The target is a DUF1844 domain-containing protein from unclassified Candidatus Bathyarchaeota.

Target sequence: MSKPDPPGNSPQSFDLTALDLDHLLGLFINILTAKAWQYMGLRLIPGKEEAEKDLVKAAAAIDSLSVMVDKLAPRLPEEDLAGLRAILTDLQINYARQS

Starting nanobody, numbered sequentially along its chain: EVQLVESGGGVVQPGGSLRLSCAASGFTLFIYNLYWYRQAAGIERELIASINVFGETNYVDSVKGRFTISRDNSENTMYLQMNSLRAEDTGLYYCASRLAAGKDPGDDRYKYWGQGTLVTVSS

Computed backbone of the complex, before any changes:
Amino acid sequence: MSKPDPPGNSPQSFDLTALDLDHLLGLFINILTAKAWQYMGLRLIPGKEEAEKDLVKAAAAIDSLSVMVDKLAPRLPEEDLAGLRAILTDLQINYARQS
Amino acid sequence: EVQLVESGGGVVQPGGSLRLSCAASGFTLFIYNLYWYRQAAGIERELIASINVFGETNYVDSVKGRFTISRDNSENTMYLQMNSLRAEDTGLYYCASRLAAGKDPGDDRYKYWGQGTLVTVSS
């Protein structure tokens, strides 16, 4: 998504605030999962040769994920929730191994 | 209870168009990356189009410019618009979904498949 240009020349932008909250939480969960792996040094950012490990930010991402999954849980089918919790468990185990 | 169901397959003349649908039940598409595969007789199933949770799309060269993948998260459905169909497009078309938060693109633990819908392009 490109930066907006001055009025009259701006491409139409995707407005995240128009998304339903559940969809938005789903997007945030995906992004924070990727960031948690990156901050643990276990995933490279596309186009980068190295990632700087930062376990403080990894922990913050994982904690935020846990809260978001809990808030989305009542509106998810069991299979979706089980999948997200399994991903969260993988992150937590790998974080413990790094610390 | 998790199910992907394809529909919209059929017989079409070369140069024609079809729109395939893939409806999900028992899980919520907006946390999944989505895929269309096709399988011609005697050939391995081939990934032809994908769309991620952000709406970013990828296509193999043989369908690029002719096929368009899209998703409608409010209807829990994805689509494949197929234009300028050719005899080589004949085959079974499968939709698939994979939980987007998986660690690697090859992580198949949470990947689900439809049963397939037949597309026949008569020459």
């Amino acid at each position: 998504m490109s930066k907006p240009d001055p009025p009259g020349n701006s491409p139409q932008s995707f407005d995240l605030t128009a998304l339903d909250l559940d969809h938005l939480l789903g997007l945030f969960i995906n992004i924070l999962t990727a960031k948690a792996w990156q901050y643990m040094g276990l995933r490279l950012i596309p186009g980068k040769e190295e990632a700087e490990k930062d376990l403080v930010k990894a922990a913050a991402a994982i904690d935020s994920l846990s809260v978001m999954v809990d808030k989305l849980a009542p509106r998810l089918p069991e299979e979706d929730l089980a999948g997200l919790r399994a991903i969260l468990t993988d992150l937590q185990i790998n974080y413990a191994r790094q610390s | 209870e998790v199910q992907l169901v394809e529909s919209g397959g059929g017989v079409v003349q070369p140069g024609g168009s079809l729109r395939l649908s893939c409806a999900a039940s028992g899980f919520t598409l907006f946390i999944y990356n989505l895929y269309w595969y096709r399988q011609a007789a005697g050939i391995e199933r081939e990934l032809i189009a994908s769309i991620n949770v952000f709406g970013e799309t990828n296509y193999v060269d043989s369908v690029k410019g002719r096929f368009t993948i899209s998703r409608d998260n409010s209807e829990n459905t994805m689509y494949l618009q197929m234009n300028s169909l050719r005899a080589e497009d004949t085959g079974l078309y499968y939709c698939a979904s994979r939980l987007a938060a998986g660690k690697d693109p090859g992580d198949d633990r949470y990947k689900y498949w439809g049963q397939g819908t037949l597309v026949t392009v008569s020459s």

The structures here are modeled, and every effect on binding is a prediction drawn from them, not a measurement.

What's the likely effect of I31→K in the binder's CDR1, where the isoleucine rests against the target's D80 and L84? Likely a loss in binding, so the starting design remains the incumbent, the best so far. The lysine lies against target L84 and I87, and the pose shifts: the binder gains backbone hydrogen bonds to target N30 and R43 but loses contacts with D22, H23 and E79. A charged side chain probably suits this partly hydrophobic spot poorly.

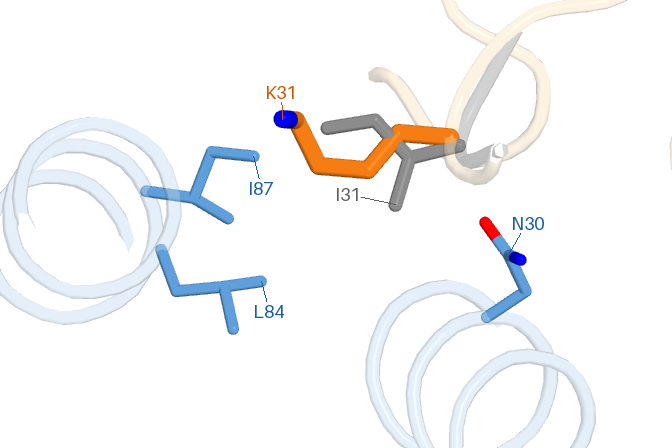
I31→K near target N30, L84 and I87, with the old binder overlaid on the new pose, the old side chain in gray, the new in orange and target residues in blue. Throughout, dashed lines are the polar contacts of just the one model drawn; the description keeps to bonds found in a majority of the models.

With F30→Q and Y32→N in CDR1 and Y110→Q in CDR3, would the binder hold the target more firmly? F30 touches target D22, H23 and G26, Y32 hydrogen-bonds to D80, and Y110 covers G83 and A86. No, it is predicted to hold far less firmly. The candidate has no reliable modeled pose. Removing three aromatic rings may strip away too much packing surface, though no single substitution can be blamed.

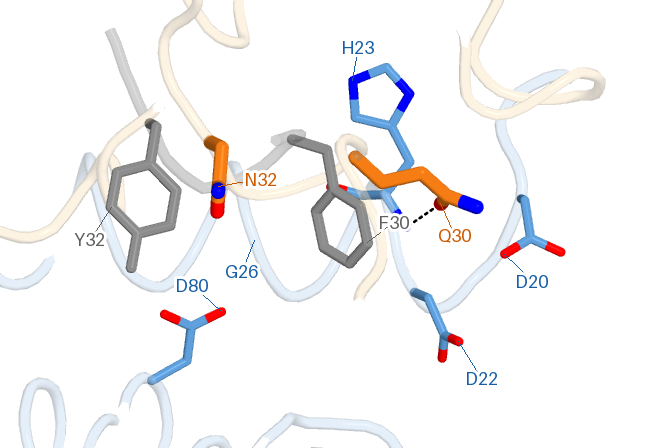
F30→Q and Y32→N with target D20, D22, H23, G26 and D80.

Evaluate F30→R alone, replacing the CDR1 ring that lies along target D22, H23 and G26: better binder, worse binder, or equivalent? A far worse binder, by prediction. The arginine keeps only the H23 contact, and binder Y32 loses its packing against target D80. No salt bridge to D22 appears, which suggests that this patch of helix favors a flat ring over a flexible, charged chain.

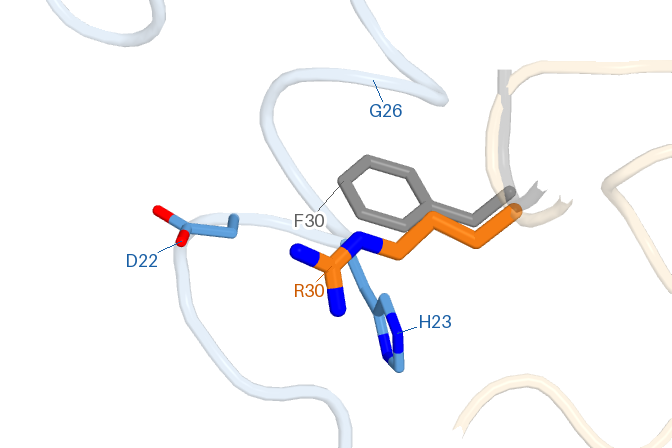
F30→R beside target D22, H23 and G26.

Is it true that Y32→L, replacing the CDR1 tyrosine that leans on target D80 and hydrogen-bonds to it, would leave binding unaffected? No, predicted binding drops sharply. The leucine makes no lasting contact with the target. It is shorter than tyrosine and has no hydroxyl, so it probably lacks both the reach and the chemistry to engage the aspartate.

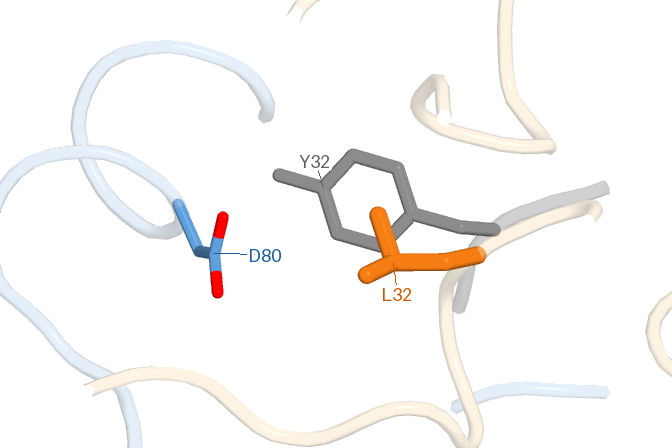
Y32→L with target D80.

What's the likely effect of Y110→F in CDR3, where the tyrosine covers target G83 and A86? Likely a gain in binding, and this candidate becomes the incumbent. The phenylalanine keeps both contacts, while binder K103 now touches target L42 and binder D107 sits near the similarly charged target D90. Glycine and alanine offer no side-chain partner for a hydroxyl, so a plain hydrophobic ring may fit them better.

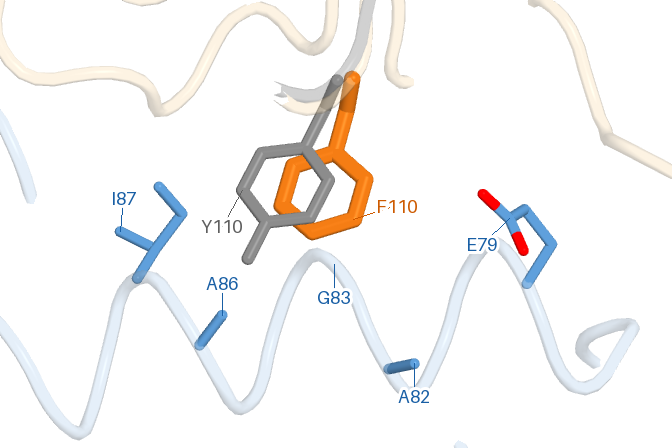
Y110→F among target E79, A82, G83, A86 and I87.

If it carried Y32→F in CDR1, T57→P in CDR2 and R109→Q in CDR3, would the incumbent hold on more firmly? Y32 hydrogen-bonds to target D80, T57 does so to the backbone of target G8, and R109 forms a salt bridge with target D90. No, the computed hold is much weaker, and no dependable pose emerges. Each substitution removes a group used in a polar contact, a plausible cause, but their separate costs are unknown.

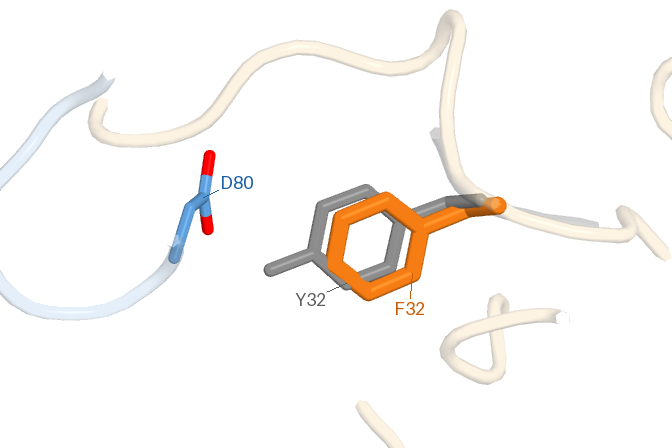
Y32→F with target D80.

Evaluate R109→K, at the CDR3 arginine that pairs with target D90: better, worse, or equivalent? A worse binder in the prediction. The lysine keeps the positive charge but finds no stable partner, and binder F110 loses contact with target G83. The salt bridge seems to depend on arginine's longer reach and broad guanidinium group as well as its charge.

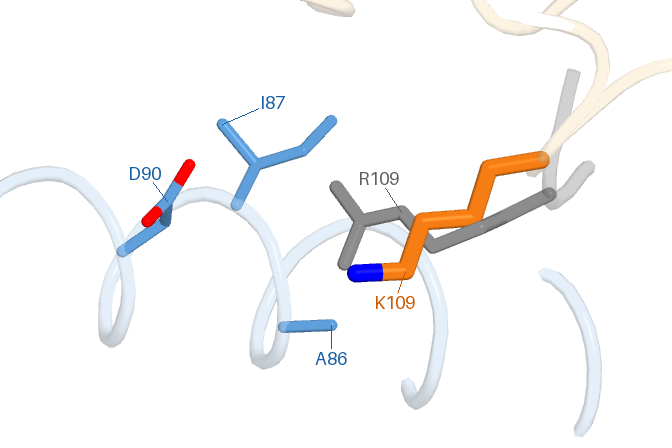
R109→K near target A86, I87 and D90.

Is it true that F110→Q, exchanging the CDR3 ring over target G83 and A86 for an amide, would make no difference? No, binding is expected to drop. The glutamine only grazes G83, and binder K103 loses target L42, although binder L99 picks up target I87. Together with the tyrosine comparison, this suggests that the shallow surface prefers a broad, nonpolar side chain.

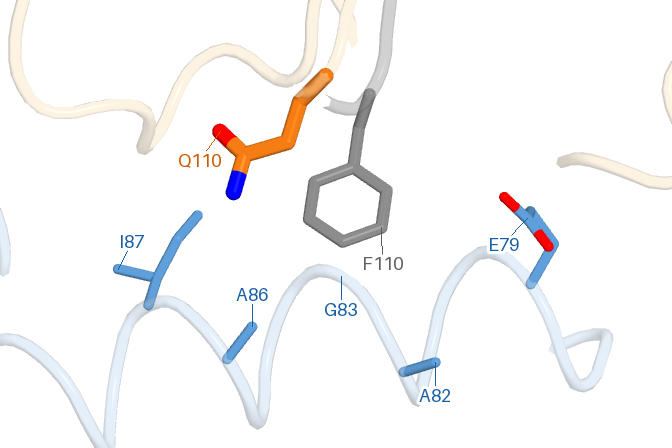
F110→Q among target E79, A82, G83, A86 and I87.

What's the likely effect of R109→W, which puts a large aromatic group where CDR3 forms its salt bridge with target D90? Likely a large loss in binding. The tryptophan settles against target A86, but the bridge is gone, as is the contact between binder K103 and target L42. Extra hydrophobic surface apparently cannot make up for arginine's pairing with the aspartate.

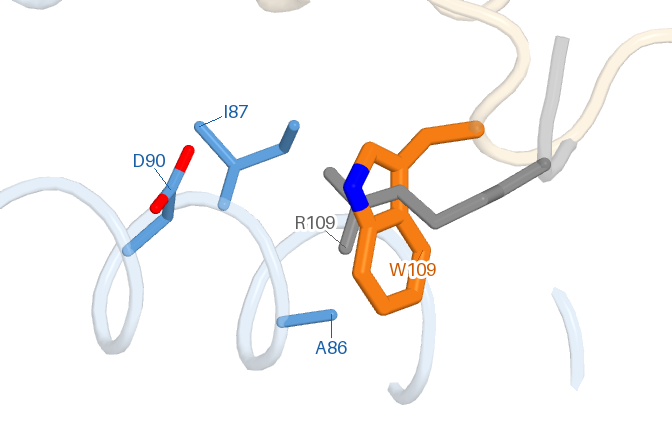
R109→W near target A86, I87 and D90.

Would T28→H in CDR1 give a firmer hold, given that the threonine hydrogen-bonds to target D80 through both backbone and side chain? No, the modeled hold is about as firm as before, and the incumbent stays. The histidine keeps the backbone bond and trades the side-chain bond for contact with target P77, while binder F30 reaches target L76. These changes may roughly cancel.

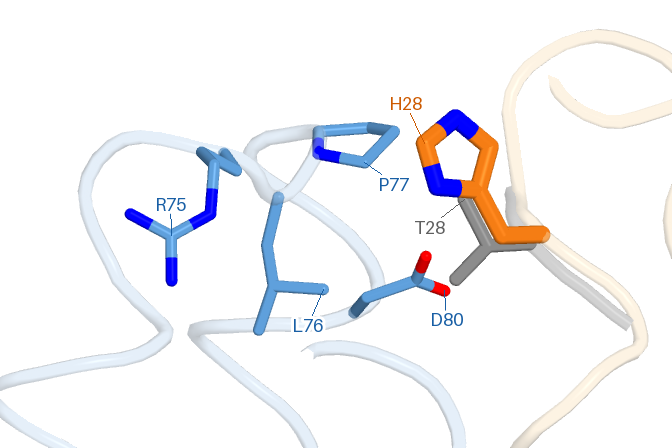
T28→H with target R75, L76, P77 and D80.

Evaluate F30→V, shrinking the CDR1 residue that touches target D22 and H23 in the incumbent: better, worse, or equivalent? The prediction is a much worse binder. The valine still touches both residues, and elsewhere binder F110 gains target A82 while binder K103 loses target L42. The contacts do not explain so large a drop, but with arginine also faring badly, the aromatic ring itself probably matters.

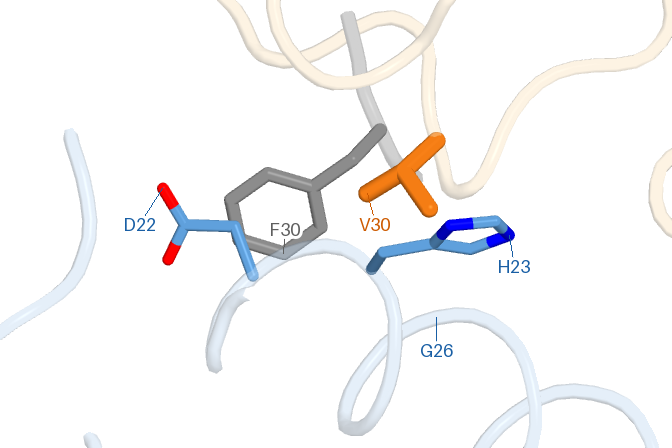
F30→V beside target D22, H23 and G26.

Is it true that L99→E, at the CDR3 leucine nestled against target G83 and L84, would leave binding unaffected? No, computed binding falls steeply, and the binder cannot be placed on the target with any certainty. The likely reason is that a carboxylate would have to shed water against a nonpolar patch that offers no compensating charge.

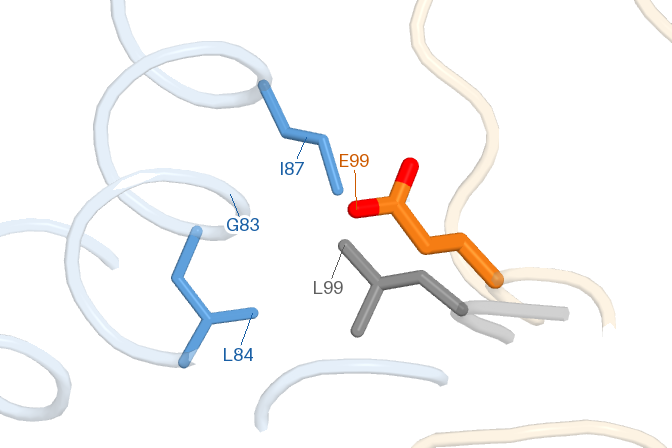
L99→E with target G83, L84 and I87.

What's the likely effect of I31→L, reshaping the CDR1 side chain that meets target D80 and L84? Likely a gain in binding, and the substitution joins F110 in the incumbent. The leucine keeps D80 but not L84, and the backbone of binder A100 gains a hydrogen bond to target N30. Moving the branch point while staying hydrophobic may let the loops seat better, though the leucine's own contacts do not explain the gain.

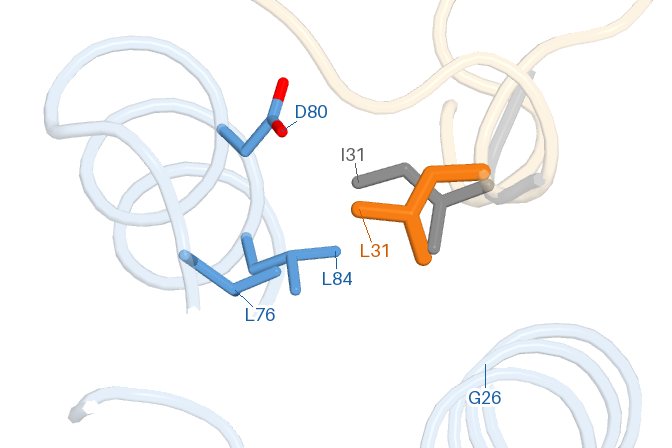
I31→L among target G26, L76, D80 and L84.

With T28→A in CDR1 and K103→P and F110→Y in CDR3, would the binder hold more firmly? T28 hydrogen-bonds to target D80, K103 touches target W37 and bonds through its backbone to R43, and F110 covers target G83 and A86. No, less firmly, according to the prediction. The alanine keeps only the backbone bond, the proline retains both contacts, and the tyrosine merely brushes its patch. Restoring the tyrosine undoes an earlier gain and plausibly contributes, but the effects are not separated here.

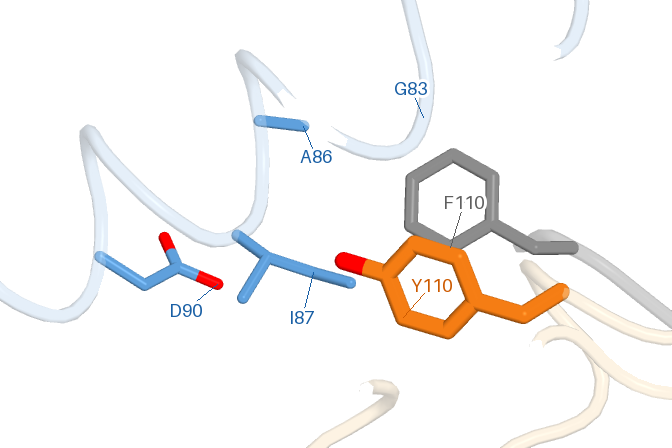
F110→Y near target G83, A86, I87 and D90.

Evaluate D107→V, removing a CDR3 negative charge that sits close to the target's negative D90: better, worse, or equivalent? A worse binder, as modeled. The valine makes no persistent contact. Binder A100 loses its bond to target N30, and target I87 loses binder A101 while gaining L99. The aspartate may help shape the loop in a way that outweighs the repulsion.

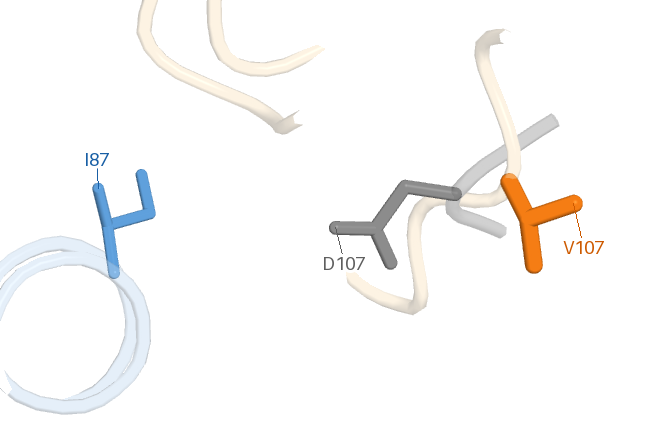
D107→V with target I87.

Is it true that Y112→K, at the CDR3 tyrosine that touches and hydrogen-bonds to target E79, would leave binding as it is? No, predicted binding rises, and the incumbent now carries K112 along with L31 and F110. The lysine still lies against E79 and forms a salt bridge with it. Binder F27 also reaches E79, and binder L99 meets target I87. A complementary charge probably serves this glutamate better than a neutral hydroxyl does.

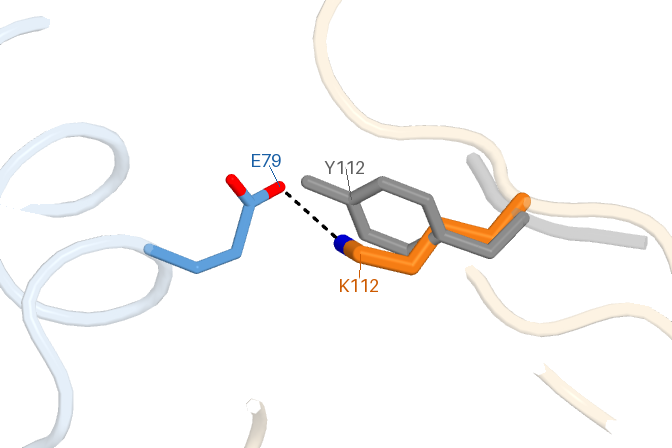
Y112→K with target E79.

What's the likely effect of L99→K, where the CDR3 leucine now sits against target G83, L84 and I87? Likely a heavy loss in binding. The lysine keeps G83 and I87 but loses L84, and new contacts elsewhere with target H23, G26 and N30 do not compensate. Since charges of both signs fare badly, this position appears to need a hydrophobic side chain.

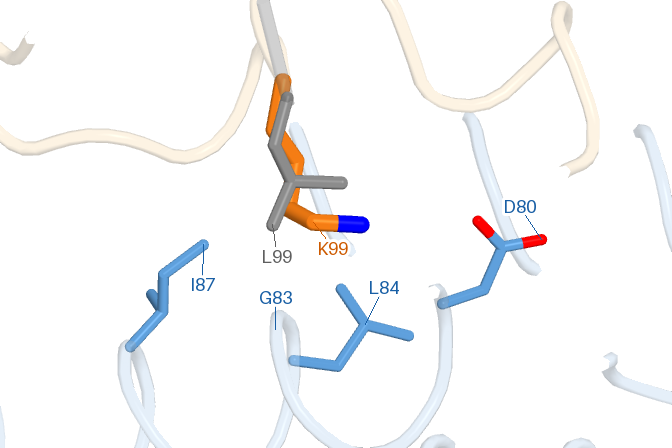
L99→K among target D80, G83, L84 and I87.

Would T28→R in CDR1, V53→I in CDR2 and G102→A in CDR3 together give a firmer hold? T28 hydrogen-bonds to target D80, V53 touches target L27, and G102 skims target I87. Yes, the predicted hold is firmer, and all three enter the incumbent. The arginine keeps the backbone bond to D80 and rests on target P77, the isoleucine spans target L27 and N30, and the alanine still only skims I87. Binder F30 gains target L76, while binder A101 loses I87. Added packing may account for the gain, but no one substitution can take the credit.

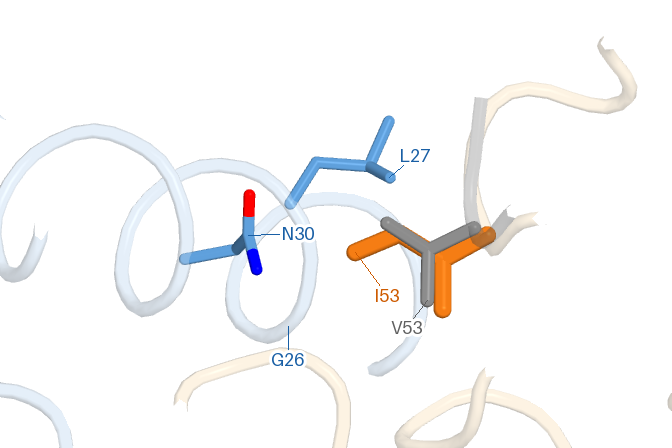
V53→I beside target G26, L27 and N30.

The best design overall carries T28→R, I31→L, V53→I, G102→A, Y110→F and Y112→K. It is predicted to bind far better than the starting nanobody, and its interface is modeled with confidence.

Final sequence: EVQLVESGGGVVQPGGSLRLSCAASGFRLFLYNLYWYRQAAGIERELIASINIFGETNYVDSVKGRFTISRDNSENTMYLQMNSLRAEDTGLYYCASRLAAAKDPGDDRFKKWGQGTLVTVSS

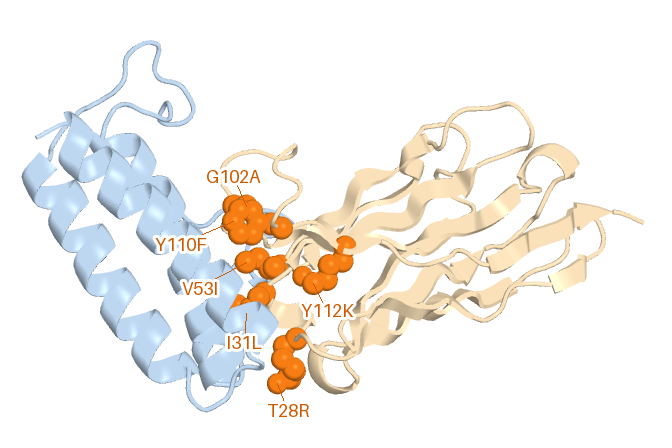
The whole final complex, with the target in pale blue, the binder in pale orange and side chains that differ from the start as orange spheres.

The predictions favor a binder that covers the nonpolar middle of the target helix running from E79 to D90 and gives the acidic residues at either end polar partners. In the middle, that means leucine at binder position 99 and phenylalanine at 110, together covering target G83, L84, A86 and I87. At the ends, it means binder K112 for target E79, binder Y32 and the backbone of position 28 for target D80, and binder R109 for target D90, where even lysine falls short.

Elsewhere, the predictions favor an aromatic ring at binder position 30, against target D22 and H23, and leucine at binder position 31. The binder's hydrophobic I53 and F54 cover target L27, N30 and I31, although neither is tested alone. Binder position 28 appears to tolerate larger side chains.

The changes to avoid are a charge at binder position 99, lysine at 31, loss of the ring at 30, 32 or 110, and loss of the arginine at 109. An apparent charge clash also calls for caution: replacing binder D107 with valine removes one, yet lowers predicted binding.